Designing a minibinder against PncC

The surface of nicotinamide-nucleotide amidohydrolase PncC that this binder covers is made largely of loops. A stretch rich in glycine and alanine runs beside the end of a helix, so a partner meets small side chains and exposed backbone, with a lysine, an arginine and a tyrosine nearby.

The target sequence: MDTEVIASAERTLALYRERKMTIATVESCTGGLVAGALTEIPGSSEVVDRGFVTYSNAAKMALVGVSAEVLEAHGAVSRETAEAMARGAQERAGVSAAVAITGVAGPGGGSAAKPVGLVHFAAARSGKTLHREKRFGDLGRAEIRRRSVLEALDLLREIAS

The starting design, a helical minibinder of 85 residues: MPTELERLYEEAEESLRRFRPELASDEYQQEFAGDMLRLLARIYRANEGRFSPEEREAMARVREAGRRGAAPLMAAFREFLRIAR

The two are predicted to dock like this:
């Protein structure tokens, strides 16, 4: 596990523990790596409730309640879908905050509008939703996923503040 | 200065050049097909529906091909662009 990722996960858990808050993750392109980073830290079970991995549109609908209408209008890699994923995960898990990640990690699979390296992030907390869009470029699948983990952890810290 | 319609045609052509079906998972292929059909709808609106019968038939073939997958959609979309541009 990358040292920078471990340090970021430690900071995130420390903040949530101090605030007596809990976390759920809902991951598409990162495949469980955000949950993995958090759970690498001993004692993480005080903060991390669960993670969802929603590779397919059917999983996004079934697991975290993303509507068919949102997916039809915007596709899986969009602000609207990321926000719906985060809100759905937070609601279904009954946690303080949830973070959602959906994007094009590659290789291939990009279009002009949604190139490889485009990743949408959202975090949801009661009455608040945050969104970030990153265009990392075609850095390779592993690096895009790694940067996405760091970004998701940073967003979790922002929504807790 | 390119019109909205011209920009959308160029976006479509660029997307058709970029997309590598041999490197894309089924989910990315589905995402691409959906994005291209949404782009087709934007093209239709940008021209306020002012398309010839031949162009409209080509658009219908794109929509039909989209149901079969990304590769058939790409072929149909290229044919539409050849007719419309």
């Amino acid at each position: 596990m990358d040292t920078e990722v471990i340090a970021s996960a430690e900071r995130t858990l420390a903040l949530y523990r101090e605030r007596k808050m809990t976390i759920a993750t809902v991951e598409s392109c990162t495949g469980g790596l955000v949950a993995g980073a958090l759970t690498e830290i001993p004692g993480s079970s005080e903060v991390v409730d669960r993670g969802f991995v929603t590779y397919s549109n059917a999983a996004k609908m079934a697991l975290v309640g993303v509507s068919a209408e949102v997916l039809e209008a915007h596709g899986a890699v969009s602000r609207e879908t990321a926000e719906a994923m985060a809100r759905g995960a937070q609601e279904r898990a009954g946690v303080s905050a949830a973070v959602a990640i959906t994007g094009v990690a590659g290789p291939g699979g990009g279009s002009a509008a949604k190139p490889v390296g485009l990743v949408h992030f959202a975090a949801a907390r009661s009455g608040k939703t945050l969104h970030r869009e990153k265009r990392f470029g075609d850095l390779g699948r592993a690096e895009i996923r790694r940067r996405s983990v760091l970004e998701a952890l940073d967003l979790l810290r922002e929504i807790a503040s | 200065m390119p019109t909205e319609l011209e920009r959308l045609y160029e976006e479509a052509e660029e997307s058709l050049r970029r997309f590598r079906p041999e490197l894309a998972s089924d989910e990315y292929q589905q995402e691409f097909a959906g994005d291209m059909l949404r782009l087709l709808a934007r093209i239709y609106r940008a021209n306020e529906g002012r398309f010839s019968p031949e162009e409209r038939e080509a658009m219908a073939r794109v929509r039909e091909a989209g149901r079969r997958g990304a590769a058939p959609l790409m072929a149909a979309f290229r044919e539409f662009l050849r007719i419309a541009r």

Every structure here is predicted, and every outcome comes from comparing computed interfaces rather than from measurement. Each variant is built on and compared with the best design so far, called the parent.

The first variant is R38->E. In the binder's second helix, R38 hydrogen bonds to the backbone of target E72 and rests against A73 and H74, close to the positive charge of target K114. The variant ranks far worse, and no reliable bound arrangement is predicted. Glutamate might seem a better neighbor for lysine, but it cannot donate a hydrogen bond to a backbone carbonyl, which may matter more.

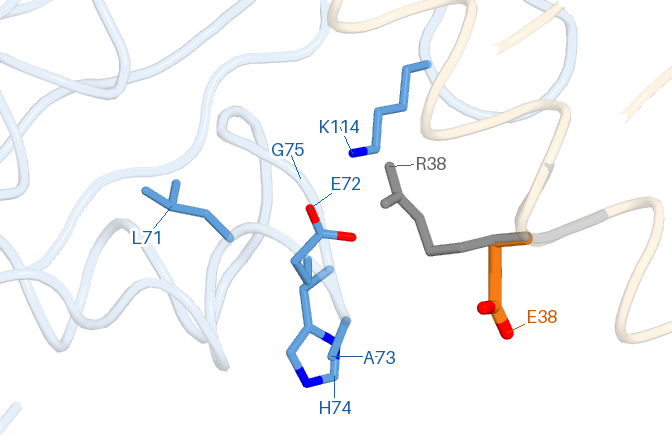
R38->E overlaid on the parent's pose near target E72, H74 and K114, with the old side chain gray, the new one orange and target residues blue. Here and below, any dashes link polar atoms that lie close in one sampled model; the discussion ignores those that don't recur across predictions.

R38->L puts a hydrocarbon in place of the same arginine beside target E72, A73 and H74. This is computed to be strongly unfavorable, leaving the binder's placement uncertain. Leucine removes the like charge near target K114, but apparently that cannot make up for losing arginine's reach and hydrogen bonding.

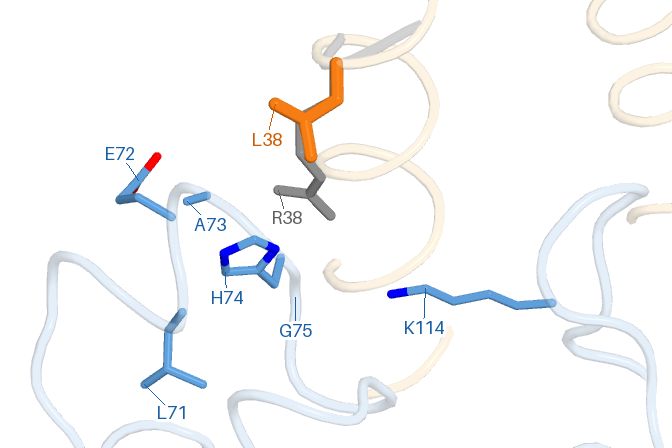
R38->L on the parent's pose, beside target E72, A73 and H74.

F19->N changes the loop after the binder's first helix, where F19 lies against target G109. The variant ranks much worse and yields no convincing complex. Glycine leaves its backbone open to close packing, and a short, polar asparagine probably covers it poorly.

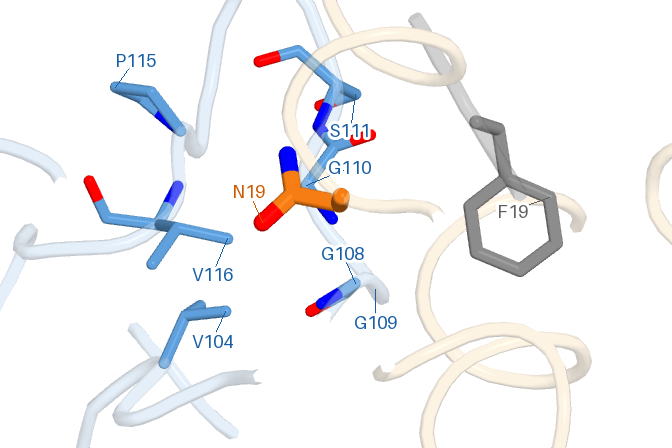
F19->N on the parent's pose, with target G108 through S111.

The next variant combines Y28->F with R38->L. Binder Y28, in the second helix, touches target V104 and G109 and hydrogen bonds to the A105 backbone, while R38 bonds to target E72. The pair is computed to be highly unfavorable, with no dependable pose. Since R38->L does as much alone, this says little about the tyrosine hydroxyl.

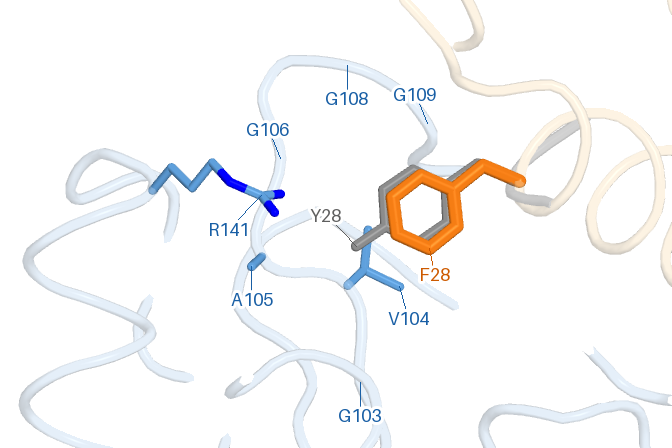
Y28->F on the parent's pose, near target V104, A105 and G109.

D35->H replaces a second-helix aspartate that forms a salt bridge with target K114. It ranks far worse than the parent, and the binder has no clear position. Histidine is bulkier and mostly neutral, so the loss of the charge pair is a likely cause.

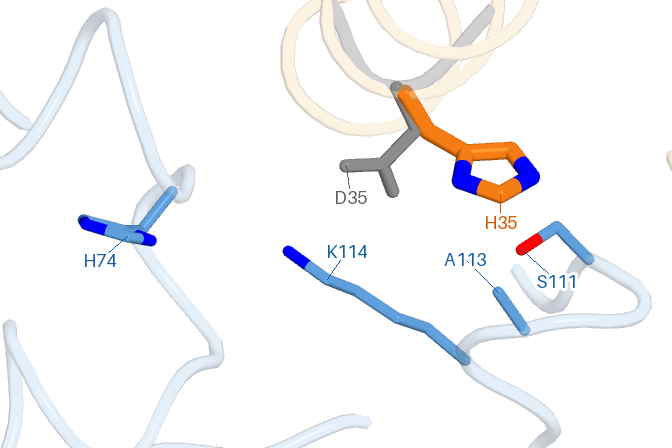
D35->H on the parent's pose, beside target S111 and K114.

S15->M and E31->T come together. S15, in the binder's first helix, contacts target S111 and hydrogen bonds to the A112 backbone. Binder E31, in the second helix, bonds to the backbone of target A76 and V77 and pairs with K114. The result is computed to be very unfavorable, with no trustworthy arrangement. Methionine lacks serine's hydroxyl and threonine lacks glutamate's reach and charge, so either could be responsible.

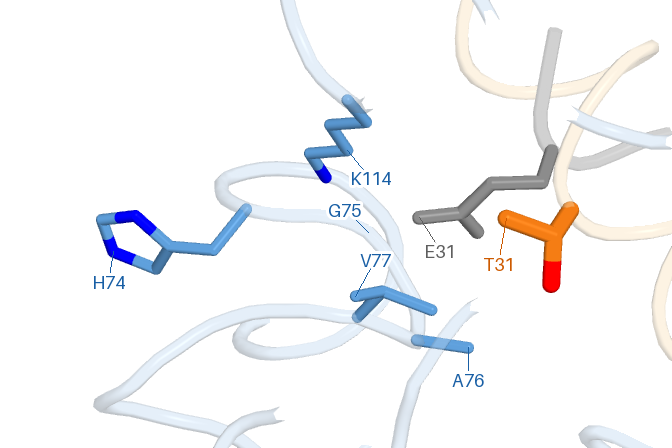
E31->T with target A76, V77 and K114.

E31->L with R38->M makes two polar positions hydrophobic: the glutamate that engages target A76, V77 and K114, and the arginine that reaches target E72. This variant ranks much worse and cannot be placed with confidence. Neither new side chain can reproduce the old bonds to the backbone, a plausible explanation, though their effects cannot be separated.

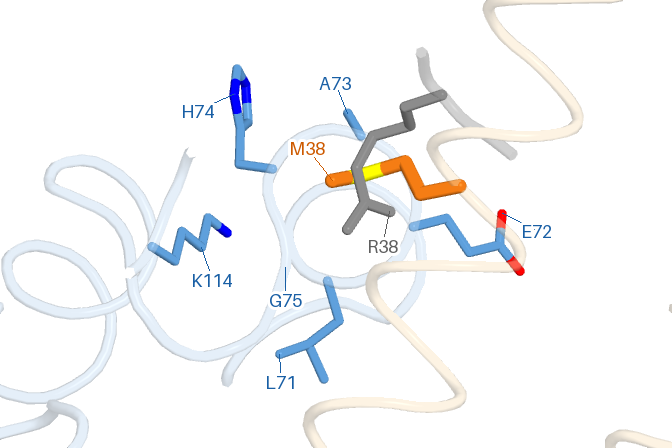
R38->M beside target E72, A73 and H74.

L23->I alters a leucine in the binder's loop that only grazes target P107 and G108. The variant ranks better and becomes the parent. I23 now sits snugly against both residues, and binder R20 gains a backbone-to-backbone hydrogen bond with target G108. Isoleucine branches closer to the main chain, which may help the two loops settle together.

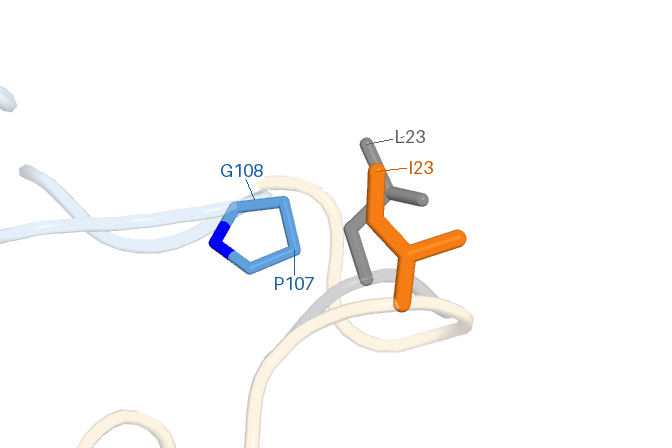
L23->I next to target P107 and G108.

F19->M exchanges the ring lying on target G109 for a flexible, nonpolar chain. It is computed to be favorable and is carried forward with I23. M19 keeps the G109 contact. Elsewhere, binder E31 gains packing against target K114 and binder D35 a hydrogen bond to target S111, while Y28 loses touch with target G109. Unlike asparagine, methionine preserves hydrophobic cover, and its flexibility may let the second helix seat more closely.

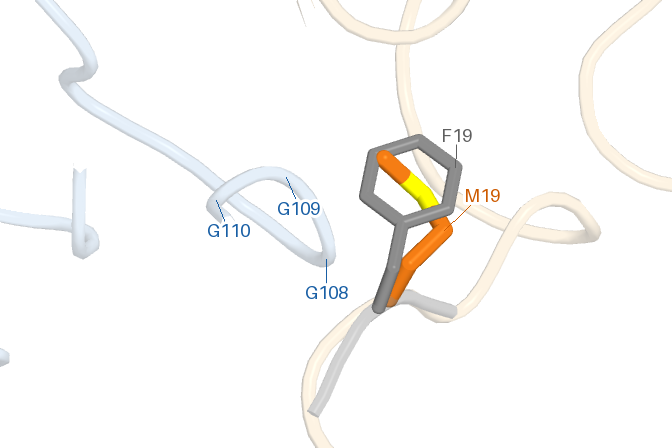
F19->M with target G108, G109 and G110.

R20->Q is paired with D35->W. Binder R20 bonds through its backbone to target G108, and D35 now engages both target S111 and K114. Together the replacements rank far worse, and no reliable complex emerges. Glutamine could in principle keep a backbone bond, so suspicion falls on the large, uncharged tryptophan, in line with D35->H.

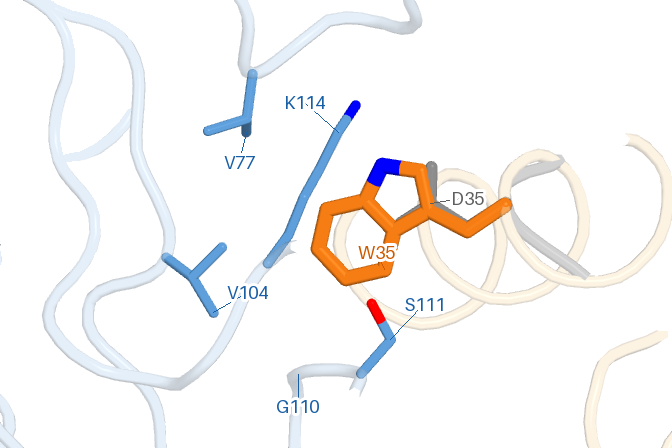
D35->W on the parent's pose, near target V77, S111 and K114.

E14->Q and E31->D change a first-helix glutamate that rests on target A112 and the one that reaches target G75, A76, V77 and K114. The combination is computed to be strongly unfavorable. Q14 hardly meets A112. D31 keeps only the bond to the A76 backbone, losing the V77 bond, the packing and the salt bridge, and binder D35 loses its bond to target S111. Aspartate has the same charge but seems too short for this site, although Q14 may share the blame.

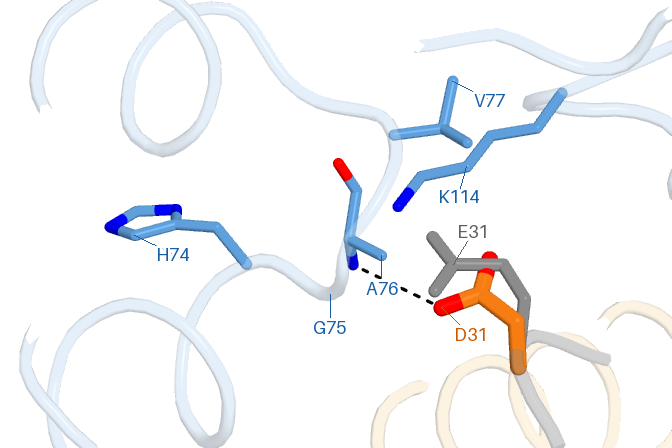
E31->D with target G75, A76, V77 and K114.

E27->R reverses the charge of a second-helix residue that leans on target Y55. The ranking is essentially unchanged, and the parent stays. R27 keeps that contact and adds a hydrogen bond to Y55, but it lies near the positive target R141, and binder E31 loses its packing against target K114. The gain and the costs may cancel.

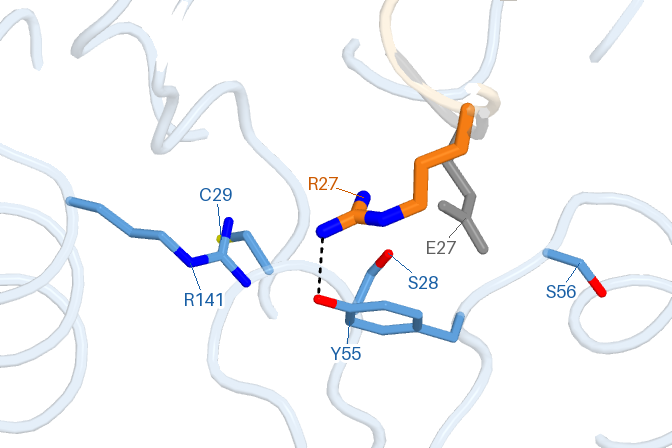
E27->R near target Y55, S56 and R141.

F32->S and R38->K both fall in the binder's second helix, where F32 covers target S111 and R38 bonds to the target E72 backbone. This variant ranks far worse, with its position on the target unresolved. Serine gives up the ring's packing surface, and lysine keeps arginine's charge without its forked hydrogen-bonding tip. Either loss could account for the result.

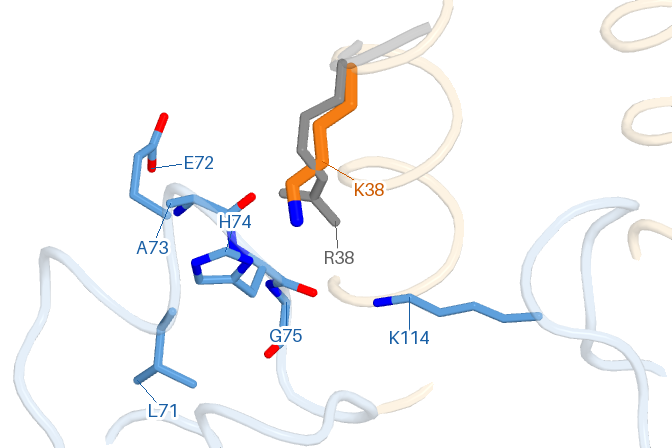
R38->K on the parent's pose, beside target E72, H74 and K114.

E11->P comes with Y28->R. Binder E11 just brushes target A112 and A113, while Y28 now touches target V104 and G106 and still bonds to the A105 backbone. The pair is computed to be very unfavorable and gives no credible pose. Proline may disrupt the first helix, and arginine may be repelled by target R141, but neither is tested alone.

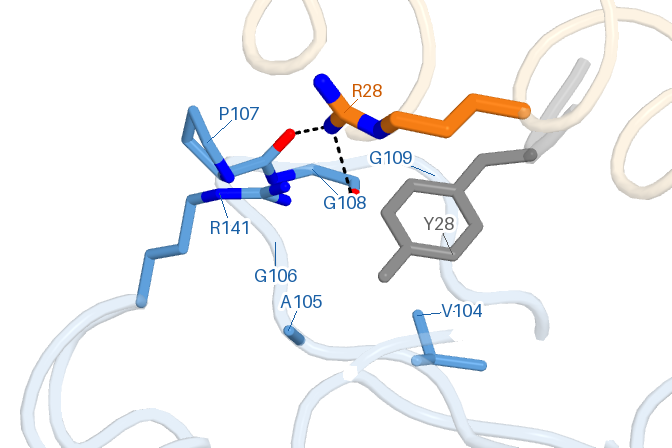
Y28->R among target V104, A105, G106 and R141.

S25->D and Y28->D introduce two aspartates. S25, in the binder's loop, has no consistent contact with the target, whereas Y28 engages target V104, A105 and G106. The variant ranks better, and both replacements are kept. D25 hydrogen bonds to target Y55, while D28 only skims target V104, G106, P107 and G109. The new bond, or extra negative charge in the neighborhood of target R141, may outweigh the lost tyrosine contacts. The contacts do not fully explain the gain, and neither replacement can be credited alone.

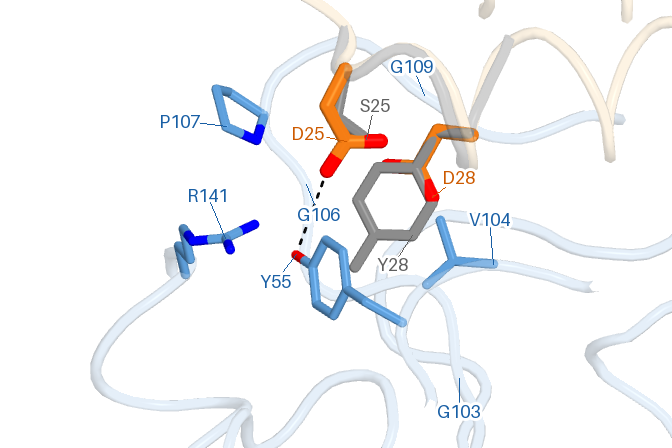
Y28->D and S25->D with target Y55, V104, G106 and R141.

The best design overall carries F19->M, L23->I, S25->D and Y28->D. It ranks far better than the starting design, and its interface is predicted with confidence.

The final sequence: MPTELERLYEEAEESLRRMRPEIADDEDQQEFAGDMLRLLARIYRANEGRFSPEEREAMARVREAGRRGAAPLMAAFREFLRIAR

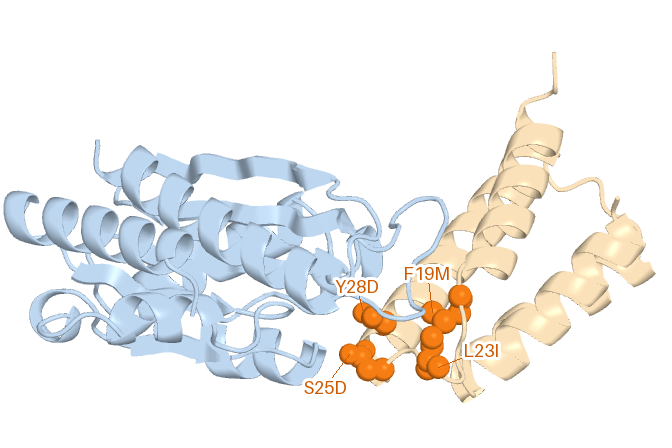
The whole final complex, with the target pale blue, the binder pale orange and side chains that differ from the start as orange spheres.

Against this face of PncC, the predictions favor a binder that hydrogen bonds to exposed backbone and offers negative charge to target K114. The binder's second helix appears to carry much of that work: glutamate at 31 to reach target A76, V77 and K114, aspartate at 35 for target K114 and S111, and arginine at 38 for the backbone of target E72. Positions 35 and 38 are supported by single replacements, and 31 only by paired ones.

Along the target's glycine-rich loop, the predictions favor nonpolar side chains of suitable shape, with methionine at binder position 19 and isoleucine at 23. Aspartates at 25 and 28 are favored as a pair, so an aromatic ring at 28 is not essential, and 27 accepts either glutamate or arginine. Binder S15 and F32 seem worth keeping beside target S111, though neither is changed alone. The replacements to avoid, by these predictions, are those that shorten or neutralize 31, put a bulky neutral residue at 35, remove the arginine at 38, or make 19 small and polar.